# A minibinder against a sigma-70 region 4 protein

The target was an RNA polymerase sigma-70 region 4 domain-containing protein from Bacillaceae, possibly a single domain of it.

Target sequence: MGAISEKERRLESKYPALDNPAGVRMLLGDYHALKERQYAGDYDAVVILVDLATAIERAGLTDRQREALRLVFEDDLSQVDTADMLGVSKQTVNRLVSVGLAKVARVFESWARQGEGYSLDVNETEGERQNDEIH

Starting sequence of the 90-residue minibinder: SKEEEKLIEEIAKAKEIVVAQLKKIARGEIKDEEEKKKKVKEFIKIVEEMIKKAEELIKKAKDKDSKEVKKLNSQLSILKFLLELLKPLQ

Computed backbone of the complex, before any changes:
């Protein structure tokens, strides 16, 4: 009789490793299943998708990284087909995806460290001063 | 422009409010189904208004490659995704 021992395992715990690229890959790999749940009115799926979209917005993806992630996970293309569409090698697509996943994972890691109640954007105006340097 | 910067801030604030409310619903803080649907309809109206404002401002922008217009286009993509998530819930 262990039903009450699992009360801390909410639906959000299904993705416990979002602070690393493999965990983010699992979440993105579930994208279409989450969309089906969201379409059926599942609020937990909605929250997961909203958090994912927010993390992607905050990740600082290059245009190529964003496009590679979209083609592979949203459009469900193979890496070979994605490479053909982008005009690059399969190995380049793999790198674009791997770096993109790591950037998204970094956002989730930041949220976990700060505890969800301490918004990561308290000093967003300070970040503009850092962006004045030339790279 | 200054108008574009003001809209960028308005959109960010509106999105933050809608997302926070959705998280409250998902956590079970609102249980009444009619109240949930009423809030979702309100969220949809807010998001649709922000989409409309962003599209109009982008369309009339003189410099379509400015940092502000690029930010508005990024926000617009997120707003359209959010609208897609909300519509089945009403």
């Amino acid at each position: 009789m262990g039903a009450i021992s699992e009360k801390e395992r909410r639906l959000e715990s299904k993705y416990p490793a979002l602070d690393n690229p493999a965990g983010v890959r699992m979440l993105l790999g579930d994208y279409h299943a989450l969309k089906e749940r969201q379409y059926a009115g599942d609020y937990d799926a909605v929250v997961i998708l909203v958090d994912l979209a927010t993390a992607i917005e905050r990740a600082g993806l290059t245009d190529r990284q964003r496009e590679a992630l979209r083609l592979v996970f949203e459009d469900d293309l193979s890496q070979v087909d994605t490479a053909d569409m982008l005009g690059v090698s399969k190995q380049t697509v793999n790198r674009l995806v791997s770096v993109g996943l790591a950037k998204v994972a970094r956002v989730f890691e930041s949220w976990a460290r700060q505890g969800e109640g301490y918004s990561l954007d308290v000093n967003e105006t300070e970040g503009e001063r850092q962006n004045d340097e030339i790279h | 422009s200054k108008e574009e910067e003001k809209l960028i801030e308005e959109i960010a604030k509106a999105k933050e409010i809608v997302v926070a409310q959705l998280k409250k619903i998902a956590r079970g803080e609102i249980k009444d189904e009619e109240e949930k649907k009423k809030k979702v309809k309100e969220f949809i109206k807010i998001v649709e208004e922000m989409i409309k404002k962003a599209e109009e401002l982008i369309k009339k922008a003189k410099d379509k490659d400015s940092k502000e217009v690029k930010k508005l286009n990024s926000q617009l993509s997120i707003l359209k995704f959010l609208l897609e998530l909300l519509k089945p819930l009403q």

The site was mostly helical. Target Tyr43, Val46, Val47, Leu49, Val50 and Ala53 formed a largely nonpolar surface, accompanied by charged residues including Lys35, Asp44, Asp51 and Glu57. The binder met it mainly through helices 1 and 3, with helix 2 reaching Tyr43.

All structures and changes in binding described here were predicted by computation, and none was observed experimentally. Each trial mutated the best binder so far, called the parent.

## The end of helix 1 and the face of helix 3

In trial 1, alanine in place of Arg27 gave a better predicted binder. The arginine had made no lasting contact, while the alanine just grazed target Lys7 and the binder shifted. So slight a contact did not explain the gain. The mutation was carried forward.

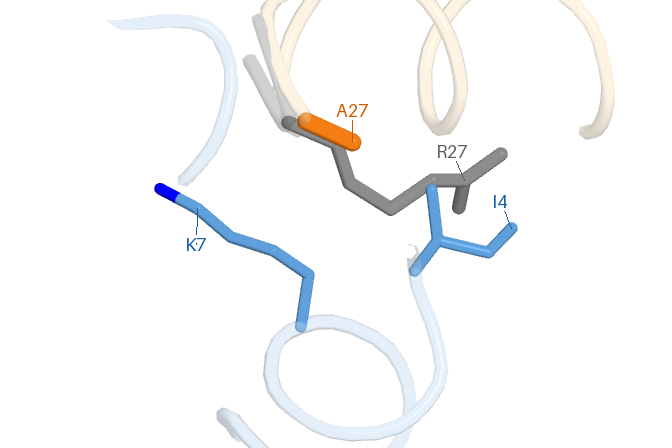
Alanine in place of Arg27 near target Ile4 and Lys7, with the old side chain gray, the new one orange and target residues blue. In every panel, a dashed line is a polar contact in that particular model; only those that persist from model to model count as bonds in the text.

Trial 2 put asparagine in place of Lys67 and serine in place of Leu89, and came out far behind in the prediction. Position 67 engaged the target in neither form. Leu89 had rested against target Tyr43, a contact serine lost, although binder Leu82 gained one with target Val50 as the binder moved. Losing nonpolar cover for the tyrosine was the likelier cause, but neither mutation was tested alone.

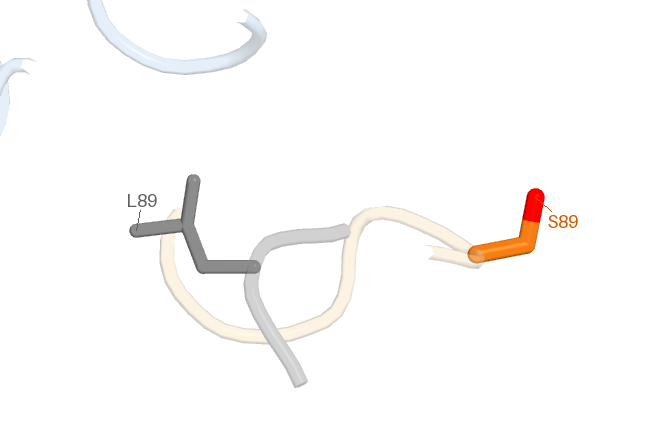
Serine in place of Leu89, with the parent laid onto the new pose and no target residue near enough to draw.

Alanine in place of Leu82, in trial 3, was expected to reduce affinity. The leucine had only brushed target Val50; alanine lost that contact, and the pose changed. Leu82 may have filled useful space at the interface or supported helix 3.

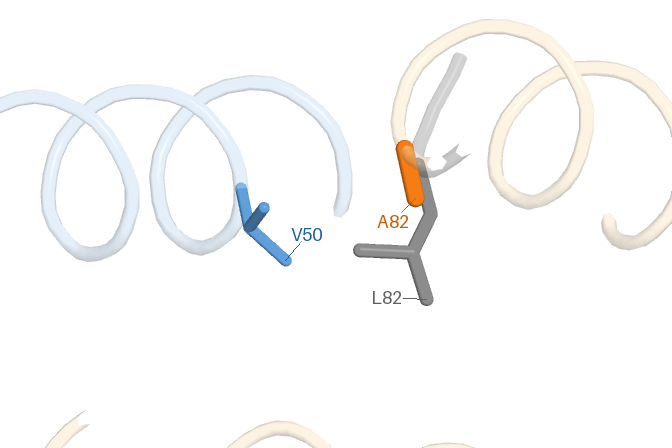
Alanine in place of Leu82, beside target Val50.

## Along the target helix from Tyr43 to Glu57

Trial 4 combined arginine in place of Lys23 with leucine in place of Ile78, and was expected to enhance affinity. On helix 1, Arg23 kept the lysine's contact with target Val47, formed a salt bridge to Asp51, and lay against Tyr118 with a hydrogen bond. Arginine's broad guanidinium group suits such multiple partners. On helix 3, Leu78 added target Ala53 to the existing Thr54 and Glu57 contacts, and the repositioned binder brought its Val19 against target Val50. Either mutation could have supplied the gain, and both entered the parent.

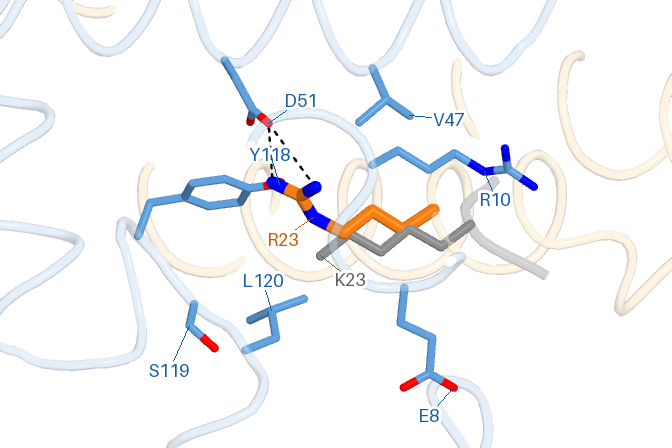
Arginine in place of Lys23, among target residues including Val47, Asp51 and Tyr118.

With glutamate in place of Ala26, trial 5 produced a far poorer predicted binder. The alanine had sat against target Tyr43 and Asp44. Glutamate kept both, reached Val47 and formed a salt bridge with Arg10, but brought its negative charge close to Asp44. Crowding and repulsion probably outweighed the added contacts.

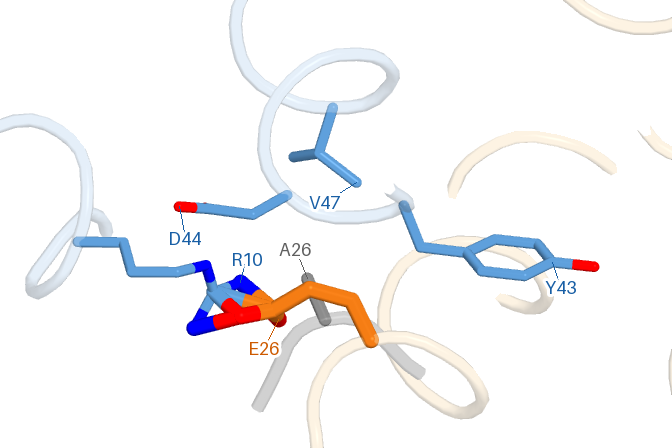
Glutamate in place of Ala26, with target Arg10, Tyr43, Asp44 and Val47.

Trial 6, with serine in place of Ile17 and glutamate in place of Lys71, came out about level in the prediction. Neither position engaged the target before or after. The binder shifted, its Lys15 no longer resting on target Thr54 nor its Val19 on Val50, at no evident cost. The parent was retained.

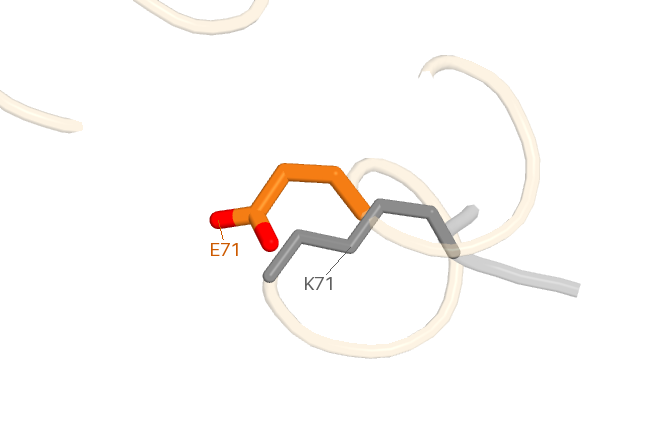
Glutamate in place of Lys71, with no target residue close enough to show.

Tyrosine in place of Lys15 left predicted affinity essentially unchanged in trial 7 and was not adopted. Both side chains hydrogen-bonded to target Thr54. Tyrosine removed a positive charge near target Arg58, but binder positions 15 and 78 lost their close fit against Thr54, and Ala26 parted from target Asp44. These effects may have cancelled.

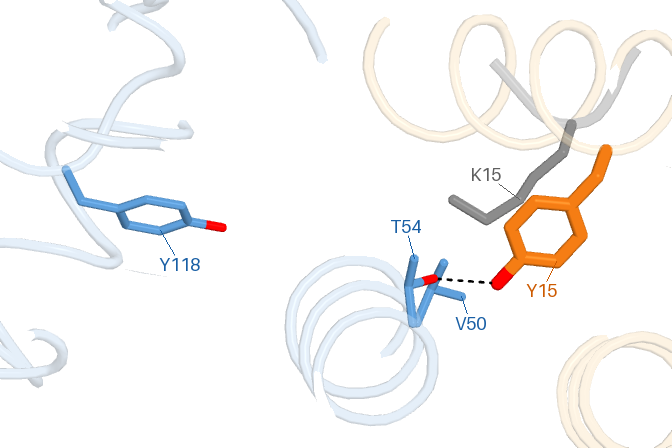
Tyrosine in place of Lys15, with target Val50, Thr54 and Tyr118.

## Around target Tyr43 and the neighbouring rim

In trial 8, arginine in place of Lys13 and histidine in place of Leu89 were together expected to hurt. Position 13 stayed clear of the target. Histidine preserved the contacts with target Gly41 and Tyr43 and added hydrogen bonds to Tyr43 and the backbone of Gln38, while a shift separated binder Val19 from target Val50. Like the earlier serine, this suggested a nonpolar preference at position 89, though both trials included a second mutation.

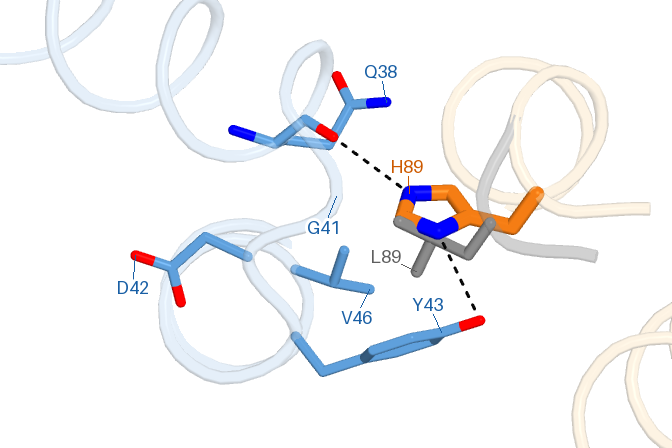
Histidine in place of Leu89, with target Gln38, Gly41, Asp42, Tyr43 and Val46.

Trial 9 introduced leucine in place of Glu16 and tryptophan in place of Ala27, giving a poorer predicted binder. Neither position had a persistent contact in this parent. Leu16 made none either, whereas the tryptophan leaned on target Arg9 in an altered pose. The bulky ring may have displaced the binder, but its effect could not be separated from the leucine's.

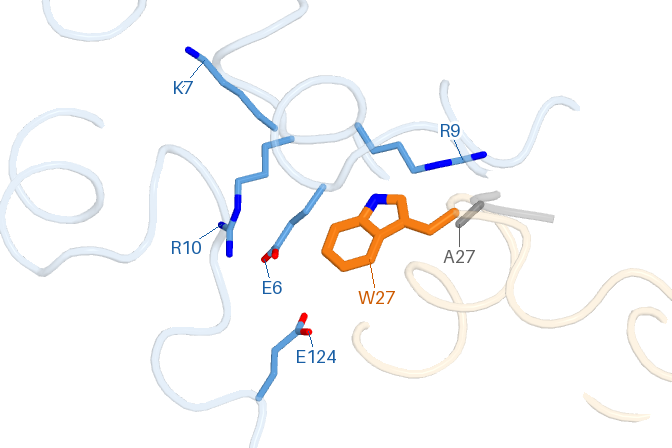
Tryptophan in place of Ala27, with target Glu6, Lys7, Arg9, Arg10 and Glu124.

Alanine in place of Ile17 and lysine in place of Leu22 put trial 10 far behind in the prediction. Leu22 had lain against target Tyr43, while Ile17 had been outside the interface. The variant could not be placed reliably, so its contacts were unknown. Burying a charge beside the tyrosine was a plausible cause, though the alanine may have contributed.

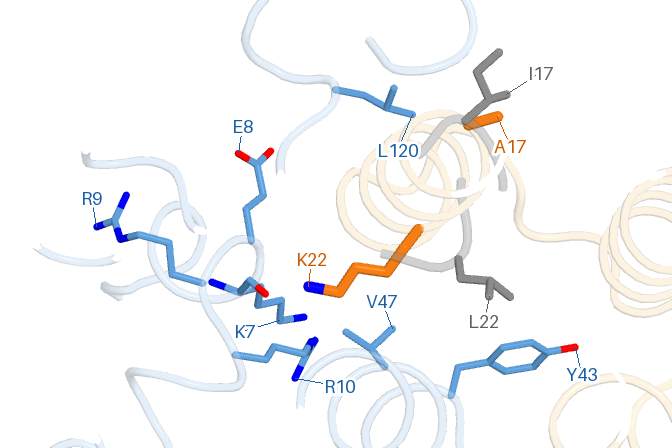
Lysine in place of Leu22 and alanine in place of Ile17, laid onto the parent's pose, with target residues including Arg10, Tyr43 and Val47.

In trial 11, leucine in place of Ala20 was expected neither to help nor to hurt. Neither side chain held a contact with the target, so the extra nonpolar surface on helix 1 apparently went unused. Ala20 stayed.

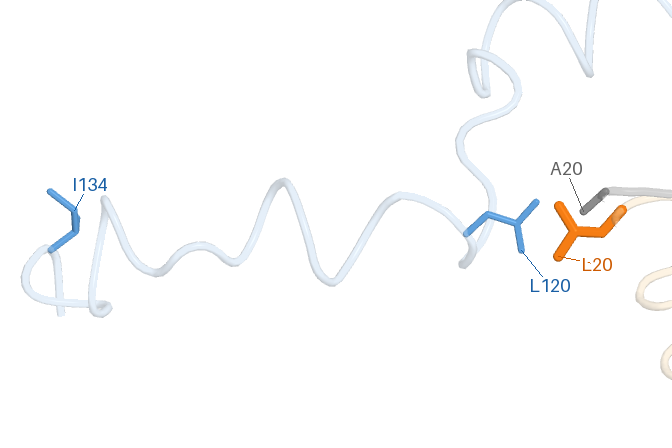
Leucine in place of Ala20, with target Leu120 and Ile134.

Trial 12 put tryptophan in place of Lys36 and tyrosine in place of Val40, and was expected to reduce affinity sharply. From helix 2, Val40 had pressed against target Tyr43 and Lys36 had skimmed it. No dependable binding arrangement emerged for the variant. Two large rings may have overfilled this space or disturbed the binder's own helices.

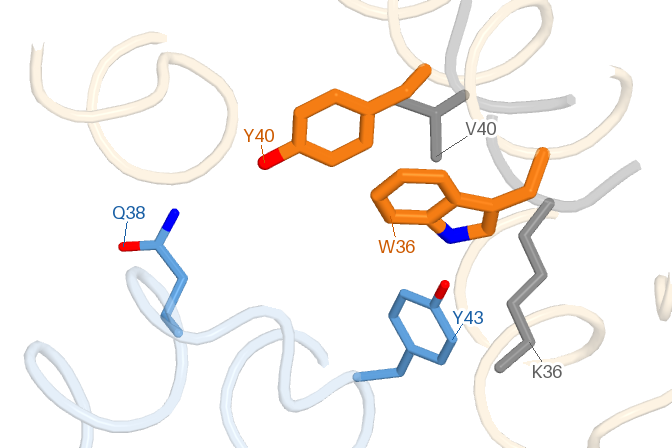
Tryptophan in place of Lys36 and tyrosine in place of Val40, with target Gln38 and Tyr43.

## Beside the target's N-terminal segment

Glycine in place of Ala20 and tyrosine in place of Glu29 made trial 13 a comparable predicted binder, and neither was kept. Position 20 remained out of contact. At loop position 29, where glutamate had no regular partner, tyrosine hydrogen-bonded to target Glu8. A peripheral bond like this competes with water and may have been worth little.

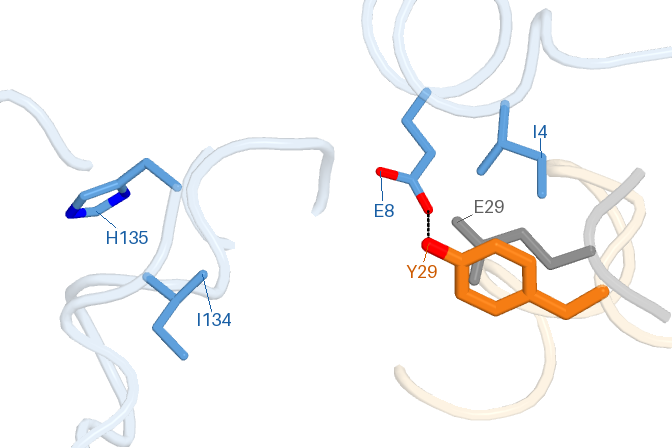
Tyrosine in place of Glu29, with target Ile4, Glu8, Ile134 and His135.

Trial 14 restored arginine in place of Ala27 and came out roughly even in the prediction. Unlike the alanine, it reached target Ile4 and Glu8 as the binder moved. The advantage of alanine in trial 1 therefore seemed to depend on the surrounding sequence or pose. Ala27 remained in the parent.

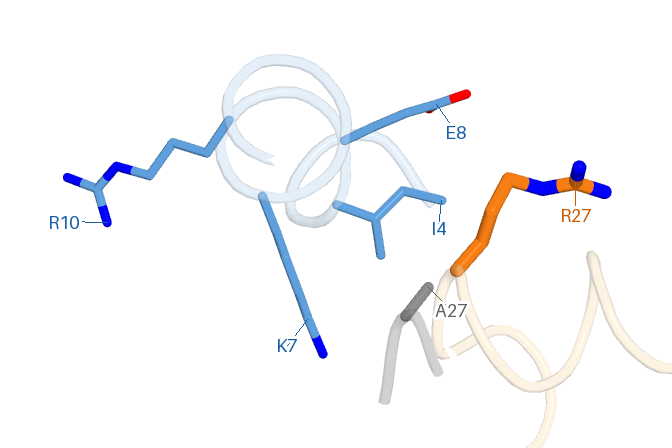
Arginine in place of Ala27, with target Ile4, Lys7, Glu8 and Arg10.

## Facing target Tyr43 and Asp44

Leucine in place of Ile25, in trial 15, was expected to hurt. Both isomers contacted target Tyr43, but the binder shifted and its Val19 lost touch with target Val50. With size and hydrophobicity nearly unchanged, the different branching may have altered how helix 1 sat.

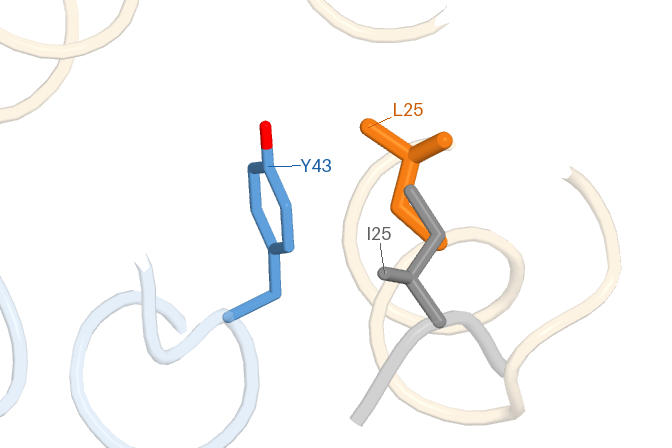
Leucine in place of Ile25, beside target Tyr43.

Trial 16 paired serine in place of Ala26 with tyrosine in place of Lys36, yielding a much poorer predicted binder. Serine stayed against target Tyr43 and exchanged alanine's simple contact with Asp44 for a hydrogen bond. Tyr36 met Tyr43 more fully than the lysine had, while binder Leu78 lost target Thr54. Added polarity at 26 or bulk at 36 would each have fitted earlier results, but the contacts did not settle the cause.

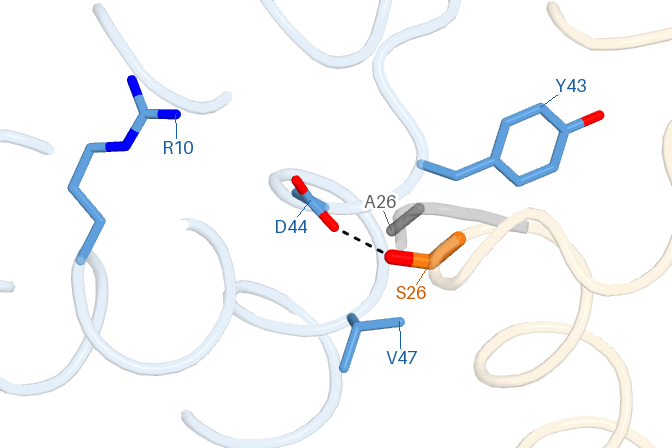
Serine in place of Ala26, with target Arg10, Tyr43, Asp44 and Val47.

## The interface as a whole

The best design was the parent established in trial 4, carrying arginine in place of Lys23, alanine in place of Arg27 and leucine in place of Ile78. It was a far better predicted binder than the start, with a confidently modelled interface.

Final sequence: SKEEEKLIEEIAKAKEIVVAQLRKIAAGEIKDEEEKKKKVKEFIKIVEEMIKKAEELIKKAKDKDSKEVKKLNSQLSLLKFLLELLKPLQ

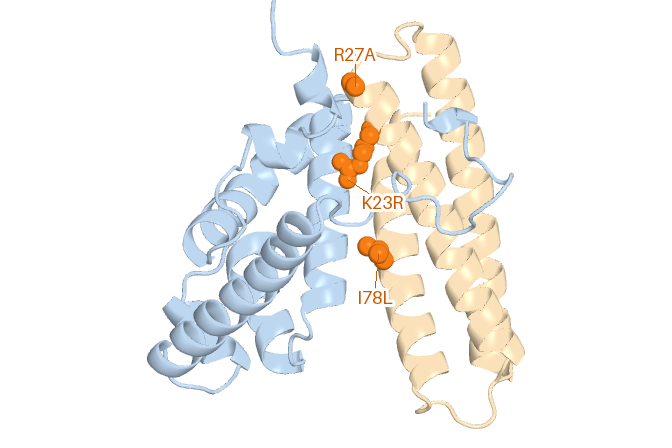
The final complex, with the target pale blue, the binder pale orange and side chains that differ from the start as orange spheres.

The predictions favored a close-fitting aliphatic surround for target Tyr43, supplied by binder Leu22, Ile25, Ala26, Val40 and Leu89. They also favored Arg23, reaching target Asp51 and Tyr118, together with Leu78 against Ala53, Thr54 and Glu57. Binder Val19, Phe81, Leu85 and Pro88 extended the nonpolar contact, while Ser74 bonded to target Glu57 and Glu84 paired with target Lys35, though none of these was varied.

On the same evidence, position 26 was best kept small and nonpolar, position 25 as isoleucine and position 82 as leucine. Changes to avoid, judged only from paired mutations, were a charge at 22, polar residues at 89, and large aromatics at 27, 36 or 40. Extra hydrogen bonds or salt bridges did not reliably improve predicted affinity, and preserving the fit around target Tyr43 appeared to matter more.